# Designing a binder for a glutathione peroxidase: a walk across the interface

Our target is glutathione peroxidase from *Hexamita inflata*, possibly one domain of it.

Target sequence: MSIYDFKTKTLDEQDFDMSQLKGKVVLIVNVASKCGFTKQYKGLQKLYKKHSEKGLVILGFPCNQFAHQEPDKATIQKCKENFGVTFPILNKIEVNGSGADPIYRYLKKQKRGVFCSQRIKWNFTKFLIDKNGVVIKRFSPTVDPEDLEHEIVMLL

Starting binder, 87 residues: GKKQKIKTYRVTLKNKKGKEEEFILVAALVKKKNGKWMLYDFMLFNIETLEELPVKMNPDDGFTTIEVDKDNPKYDPATISLKELIQ

This is the structural model for those sequences.
Amino acid sequence: MSIYDFKTKTLDEQDFDMSQLKGKVVLIVNVASKCGFTKQYKGLQKLYKKHSEKGLVILGFPCNQFAHQEPDKATIQKCKENFGVTFPILNKIEVNGSGADPIYRYLKKQKRGVFCSQRIKWNFTKFLIDKNGVVIKRFSPTVDPEDLEHEIVMLL
Amino acid sequence: GKKQKIKTYRVTLKNKKGKEEEFILVAALVKKKNGKWMLYDFMLFNIETLEELPVKMNPDDGFTTIEVDKDNPKYDPATISLKELIQ
Repeated sequence: MSIYDFKTKTLDEQDFDMSQLKGKVVLIVNVASKCGFTKQYKGLQKLYKKHSEKGLVILGFPCNQFAHQEPDKATIQKCKENFGVTFPILNKIEVNGSGADPIYRYLKKQKRGVFCSQRIKWNFTKFLIDKNGVVIKRFSPTVDPEDLEHEIVMLL
Repeated sequence: GKKQKIKTYRVTLKNKKGKEEEFILVAALVKKKNGKWMLYDFMLFNIETLEELPVKMNPDDGFTTIEVDKDNPKYDPATISLKELIQ
């Protein structure tokens, strides 16, 4: 099983097949459903603009398990507009618990946190995936997007 | 210089029946360029059962607290301060 075996949907509920990411460096991020996380969105967009033509793809999965706020499509679209986000924002998912999306169940098993913990601890946890679909590294929410650039460039 | 360290702490939380239970907090810390330590990751587990407690970090306070979810079926809501870990 690889990351390429999964299928999901965009925010607009169009099919998104992960197999289209073959040959790309992929950063997968669970994103906040509200606009209060300005620094993370701006940083991710800057990475995307700088490296997308070299093969970087960033995928944002909206998730409300941490902010205690029901995300809606309009709120997420406003966040995209406010920060000029051009990387794909996919459908809302759960990342923890019995209802966790299969993609996140896979990612969490591939790269764990401290003491083998699988649990996602907050918005903007990042998973970095190489051109062959190997999950290379998991990054805590406390790592700003600009601090990931070196890791990304080494895989491009 | 050390840029990463693991610290462990004993944490007492109250269950829904009012009984206190003992946990271990495992905290991974990273040293920022300004010389200050910051929480990178953590795990909280019960000493007797070894089960991980589903808790979350709070970015609004500079990642200085960990929160037991309000809808946790076994334990009362709680906030665990990490100020001593960061200093």

Every structure and every binding outcome here is computed by a model, not measured at the bench.

## The loop by R119 and the strand beside it

We begin in a binder loop with V55S. This variant is predicted to bind much more tightly than the starting design. Yet V55 only grazes the target's R119 and K121, and S55 does the same, while the binder's M57 gives up its packing on P141. The contacts don't explain the gain; perhaps a small polar side chain simply sits better near two positive charges. S55 joins the baseline.

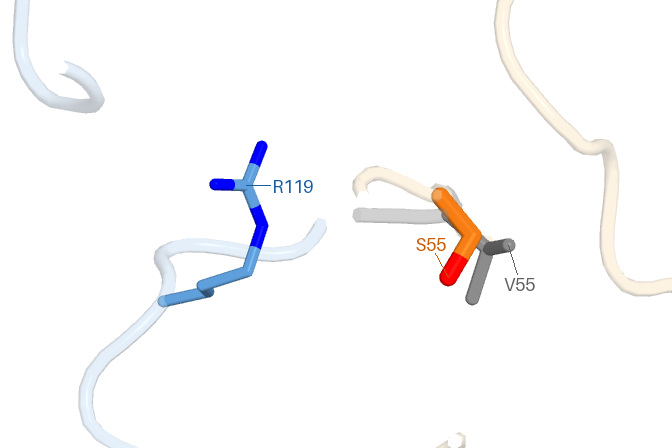
Close-up of V55S near the target's R119, with the old side chain gray, the new one orange and the target blue. Here and below, any dashes link polar atoms that lie close in one sampled model; the description keeps to bonds found in a majority of the models.

The next variant combines F42Y + F45Y + P54A, and comes out far behind the baseline in the prediction. In the baseline, F42 packs on the target's K121 and its backbone hydrogen-bonds there, F45 packs on F115, and P54 rests on R119. The variant has no reliable modelled pose, so its new contacts can't be read. Alanine offers R119 less surface than proline, which may contribute, but the three changes can't be separated.

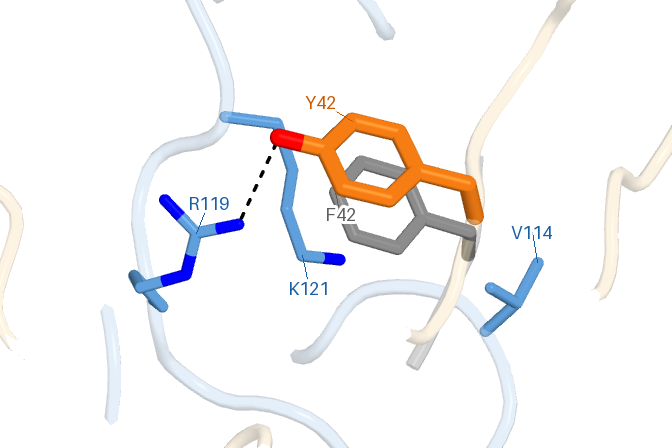
Close-up of F42Y, with the target's V114, R119 and K121.

Now L39F + Y40I + L53I. The calculation strongly disfavors this variant. Y40 is the busiest of the three: its backbone and its side chain both hydrogen-bond to the target's S140, and it packs on S140 and V143. I40 merely brushes V114, S140 and T142, and the whole binder shifts. Isoleucine has no hydroxyl to hydrogen-bond with, which probably hurts, though L39F and L53I may share the blame.

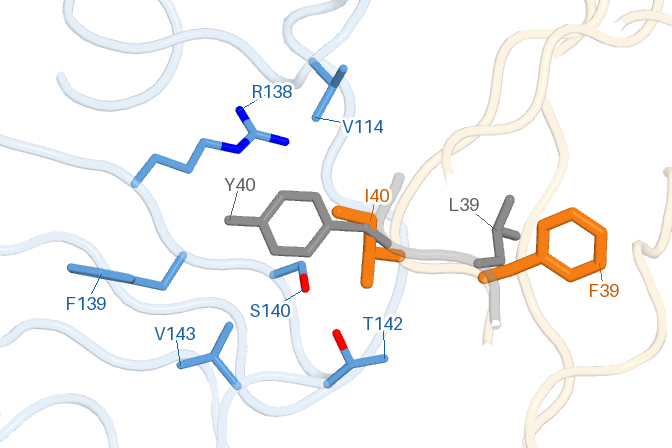
Close-up of Y40I and L39F, with the target's V114, R138, F139, S140, T142 and V143.

## From F115 and S117 across to P141 and T142

The variant M43V + E52Q + M57L is predicted to bind much more weakly than the baseline. V43 still packs on the target's F115 but leaves S117. Q52 drops E52's hydrogen bond to S117 and its packing on R119. L57 keeps M57's backbone pairing with K121 and even adds contact with P141. Losing a negative charge near R119 is a plausible cost, but this trio can't prove it.

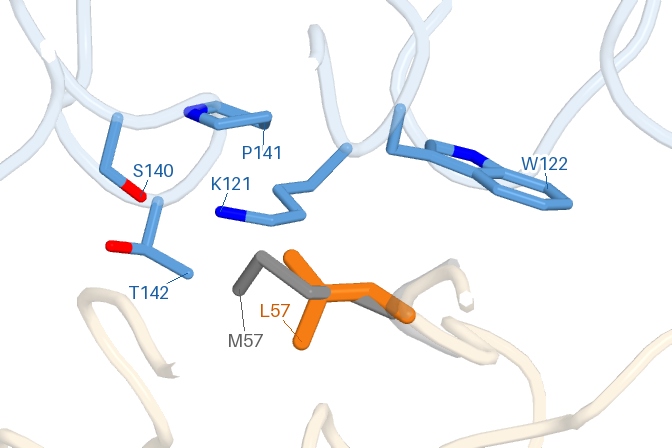
Close-up of M57L, with the target's K121, W122, S140, P141 and T142.

L39Q + M57S + F63L comes next, and its predicted effect is highly deleterious. In the baseline L39 lightly touches the target's T142, M57 packs on K121, and F63 covers P141 and T142. The model finds no dependable pose for the variant. Each change trims or removes greasy surface, so weaker hydrophobic cover is a reasonable guess, with no single change to single out.

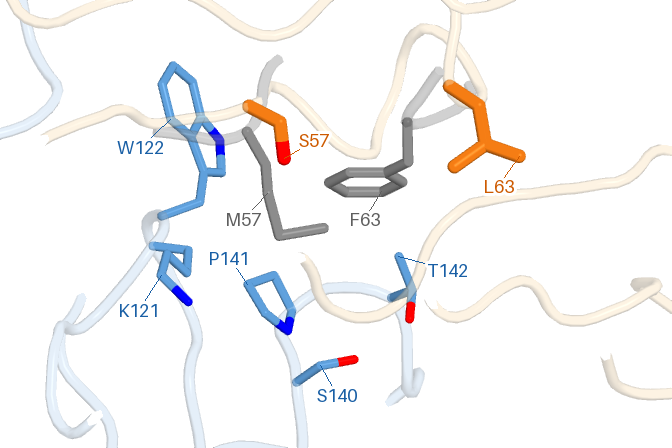
Close-up of M57S and F63L, with the target's K121, W122, S140, P141 and T142.

With E52N + P54L + K56R, the variant again falls far behind in the prediction. Before the changes, E52 hydrogen-bonds to the target's S117 and packs on R119, P54 also packs on R119, and K56 packs on F66 and W122 while its side chain hydrogen-bonds to F66's backbone. No trustworthy bound pose follows. Asparagine lacks glutamate's negative charge, which may matter beside R119; the other two changes remain possible culprits.

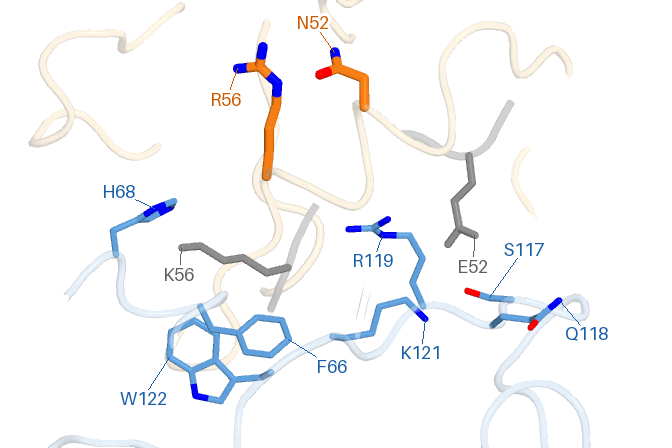
Close-up of E52N and K56R laid onto the earlier pose, with the target's F66, H68, S117, Q118, R119, K121 and W122.

## The central strand, facing V114 and K121

Here is a single change, D41E, and it is predicted to bind much worse. D41's side chain hydrogen-bonds to the backbone of the target's V114 and forms a salt bridge with K121. E41 keeps the salt bridge and the packing on V114, and adds G113, but the hydrogen bond is gone. The charge is the same, so glutamate's extra length is the likely problem.

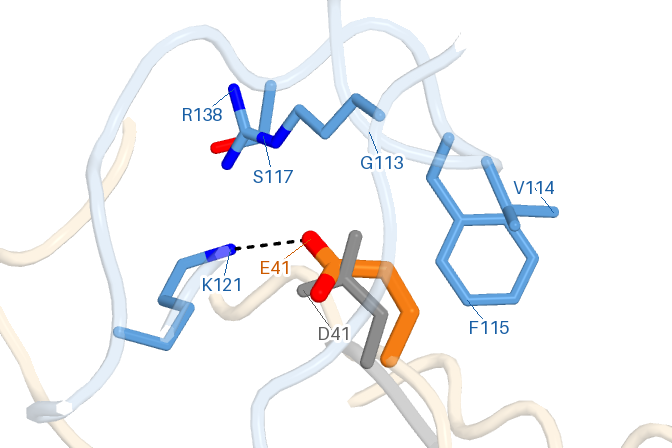
Close-up of D41E, with the target's G113, V114, F115, S117, K121 and R138.

Consider M38I + F42V + F63M, a variant the calculation places far below the baseline for binding. I38 only skims the target's T142, where M38 packs. V42 retains the backbone hydrogen bond to K121 but not the packing, and M63 holds T142 while letting go of P141. Valine is smaller than phenylalanine and has no ring to offer K121, a likely part of the loss, but not a proven one.

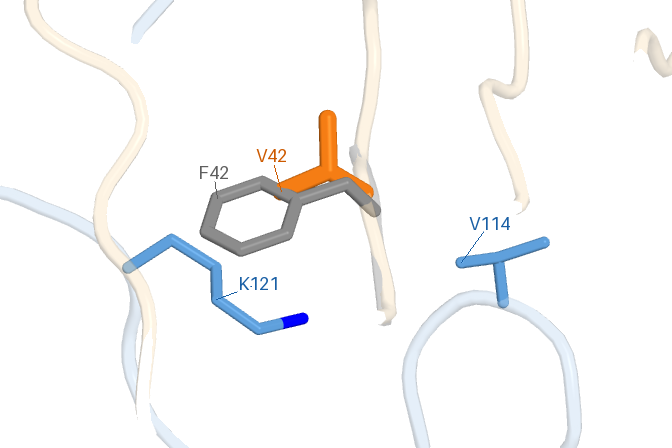
Close-up of F42V, with the target's V114 and K121.

Position 42 now changes alone, as F42R, and the predicted binding is much weaker. The baseline's F42 packs on the target's K121 and hydrogen-bonds to it through the backbone. With R42, no pose is convincing enough to read. Arginine is long but not aromatic, so the missing ring may again be what counts.

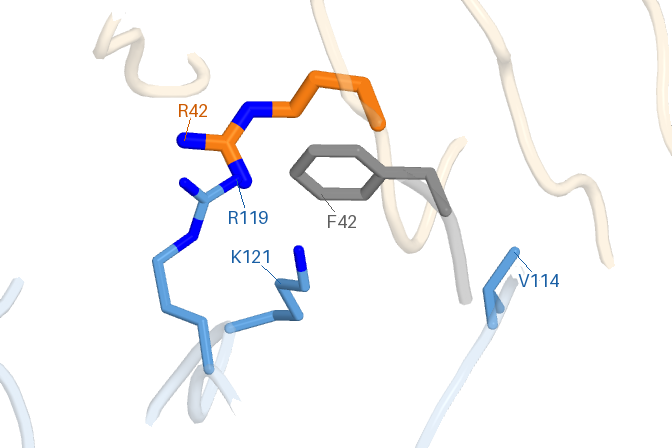
Close-up of F42R, with the target's V114, R119 and K121.

M38I + F42Y + M43H follows, and this variant is predicted to bind better than the baseline. I38 still packs on the target's T142, and H43 still packs on F115 and S117. Y42 keeps its packing on K121, and its backbone now hydrogen-bonds to S117 as well as K121. Tyrosine preserves the aromatic ring, which probably helps it fit here, but the gain belongs to the trio. I38, Y42 and H43 all enter the baseline.

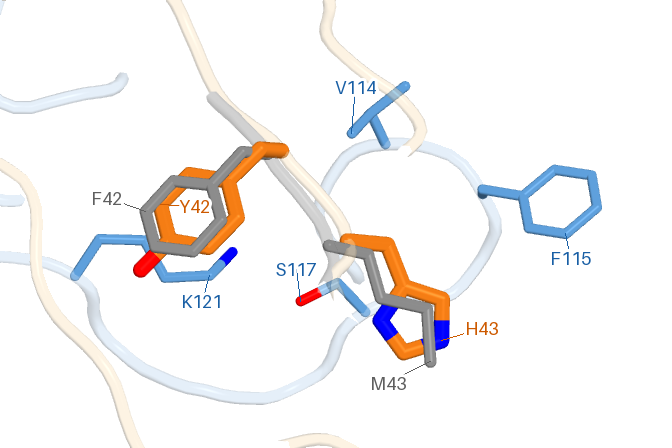
Close-up of F42Y and M43H, with the target's V114, F115, S117 and K121.

## The loop by F66, W122 and S117

In the binder's loop we try D60E, which is predicted to be deleterious. Neither D60 nor E60 has a steady contact with the target, so the interface offers no explanation. The charge is unchanged; only the length differs, and the loop itself may be sensitive to that.

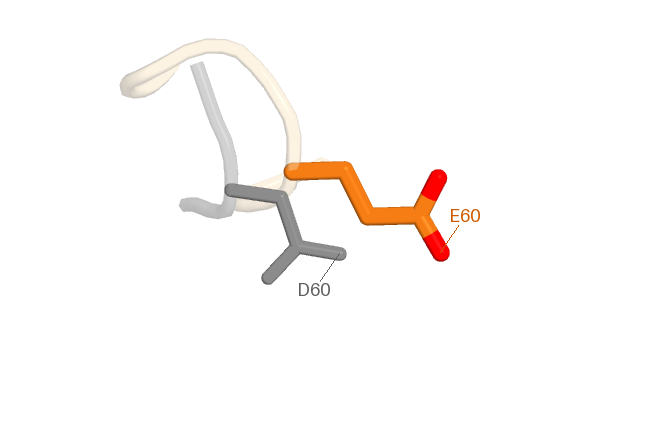
Close-up of D60E, with no target residue close enough to be drawn.

K56M is another single change, and it comes out behind in the prediction. M56 packs on the target's F66 and W122 just as K56 does. Nearby, the binder's E52 loses its side-chain hydrogen bond to the backbone of Q118. Methionine matches much of lysine's greasy reach but not its positive charge, and that missing charge may be the cost.

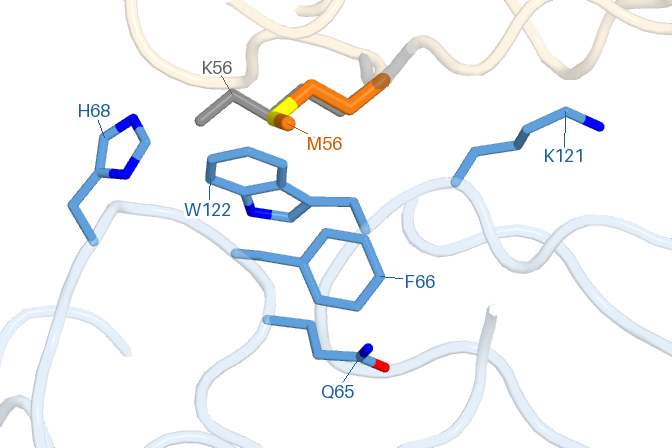
Close-up of K56M, with the target's Q65, F66, H68, K121 and W122.

For G62M, the calculation predicts much weaker binding. G62 makes no steady contact with the target, and the variant yields no pose firm enough to interpret. Glycine has no side chain beyond a hydrogen, so the likeliest trouble is methionine's bulk crowding the loop.

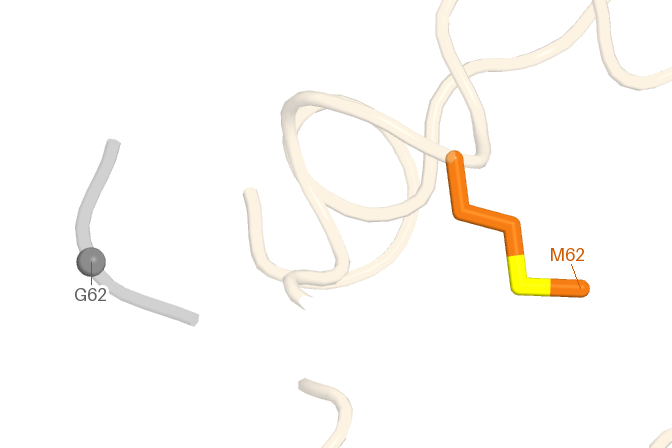
Close-up of G62M laid onto the earlier pose, with no target residue close enough to be drawn.

E52Q now stands on its own, and the variant is strongly disfavored by the binding calculation. E52 hydrogen-bonds to the target's S117 and to the backbone of Q118, and packs on S117 and R119. Q52 keeps only the packing on R119. The two side chains are nearly the same size, so the lost negative charge is the natural suspect. The earlier trio containing E52Q fits that reading.

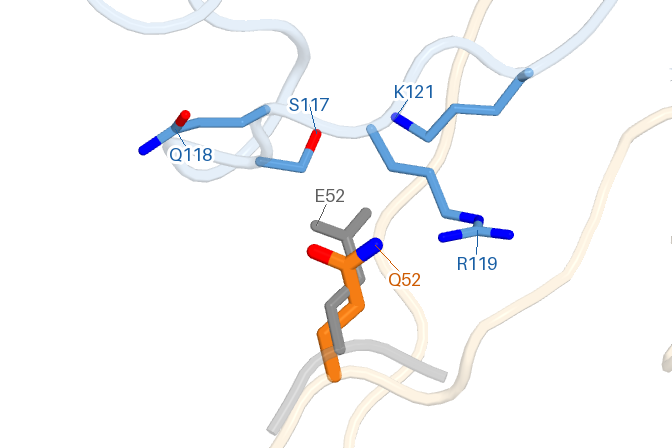
Close-up of E52Q, with the target's S117, Q118, R119 and K121.

## The strands against F115, V114 and K121

On a neighboring strand sits V26A, and its predicted effect on binding is neutral. A26 still packs on the target's F115, as V26 does. Around it, the binder's I6 gains contact with F115 and Y40 with V114, while F45 leaves F115. Alanine is smaller but still nonpolar, which may be enough here. The baseline keeps V26.

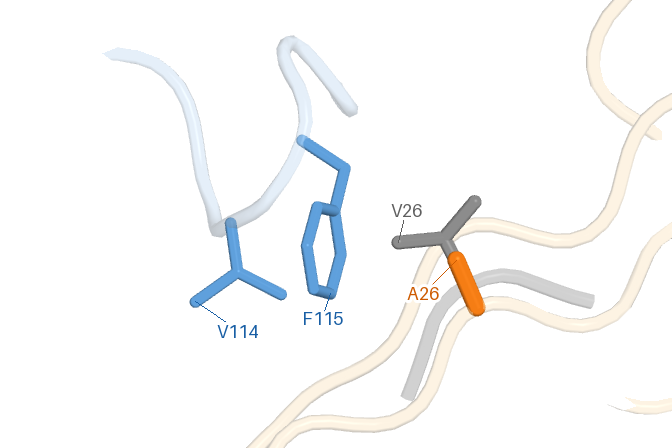
Close-up of V26A, with the target's V114 and F115.

Back at position 42, we make the change Y42D, and the variant is predicted to bind far more weakly. Y42 packs on the target's K121, and its backbone hydrogen-bonds to S117 and K121. D42 leaves no clear pose. A negative charge near K121 might sound attractive, but aspartate is short and has no ring, and the model seems to need the ring more.

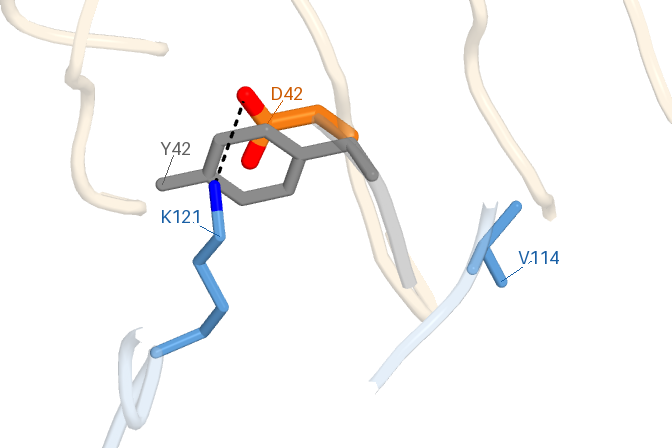
Close-up of Y42D, with the target's V114 and K121.

D41N + L53Q + F63Y makes a variant that lands far behind the baseline in predicted binding. The binder adopts a different pose. N41 moves to the target's T142, abandoning D41's hydrogen bond to V114 and salt bridge with K121, while Q53 and Y63 hold nothing steadily. Asparagine is neutral and cannot form that salt bridge, a probable factor, though the trio leaves it unisolated.

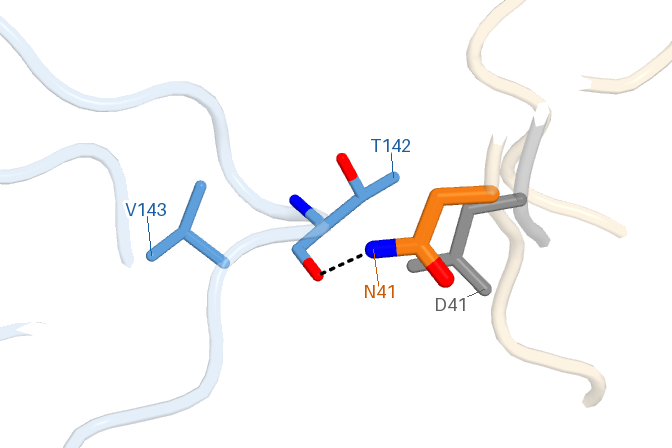
Close-up of D41N, the old binder laid onto the new pose, with the target's T142 and V143.

## The complete interface

The best design overall carries V55S + M38I + F42Y + M43H, and is predicted to bind much more tightly than the starting design.

Final binder sequence: GKKQKIKTYRVTLKNKKGKEEEFILVAALVKKKNGKWILYDYHLFNIETLEELPSKMNPDDGFTTIEVDKDNPKYDPATISLKELIQ

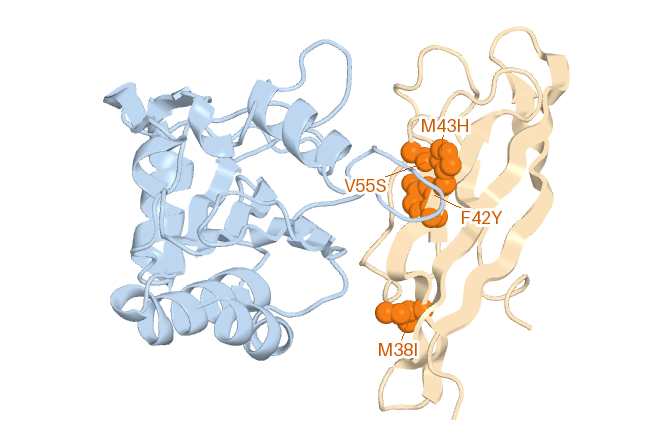
The whole final complex, target pale blue and binder pale orange, with the side chains that differ from the start as orange spheres.

## What this target wants from a binder

The predictions favor a central strand with exact chemistry. Position 41 wants aspartate: the longer glutamate fails alone, and neutral asparagine fails in company. Position 42 wants an aromatic ring against the target's K121. Phenylalanine and tyrosine both serve, though tyrosine also appears in a losing trio; arginine and aspartate fail alone, and valine fails in a group. Tyrosine at 40 looks valuable for its bonds to S140, on grouped evidence only.

In the loops, keep glutamate at 52, near S117 and R119; removing its charge alone is costly in the model. Lysine at 56 is preferred to methionine over F66 and W122, and arginine there is untested by itself. Serine beats valine at 55, for reasons the contacts don't show. Avoid bulk at G62, and leave D60 alone even though it touches nothing.

Greasy cover matters around the edges, with softer evidence. M57 and F63 sit over K121, P141 and T142, and every group that replaces either one loses. Near T142, position 38 accepts methionine or isoleucine, depending on its partners. Near F115, position 43 accepts methionine or histidine, and position 26 tolerates valine or alanine.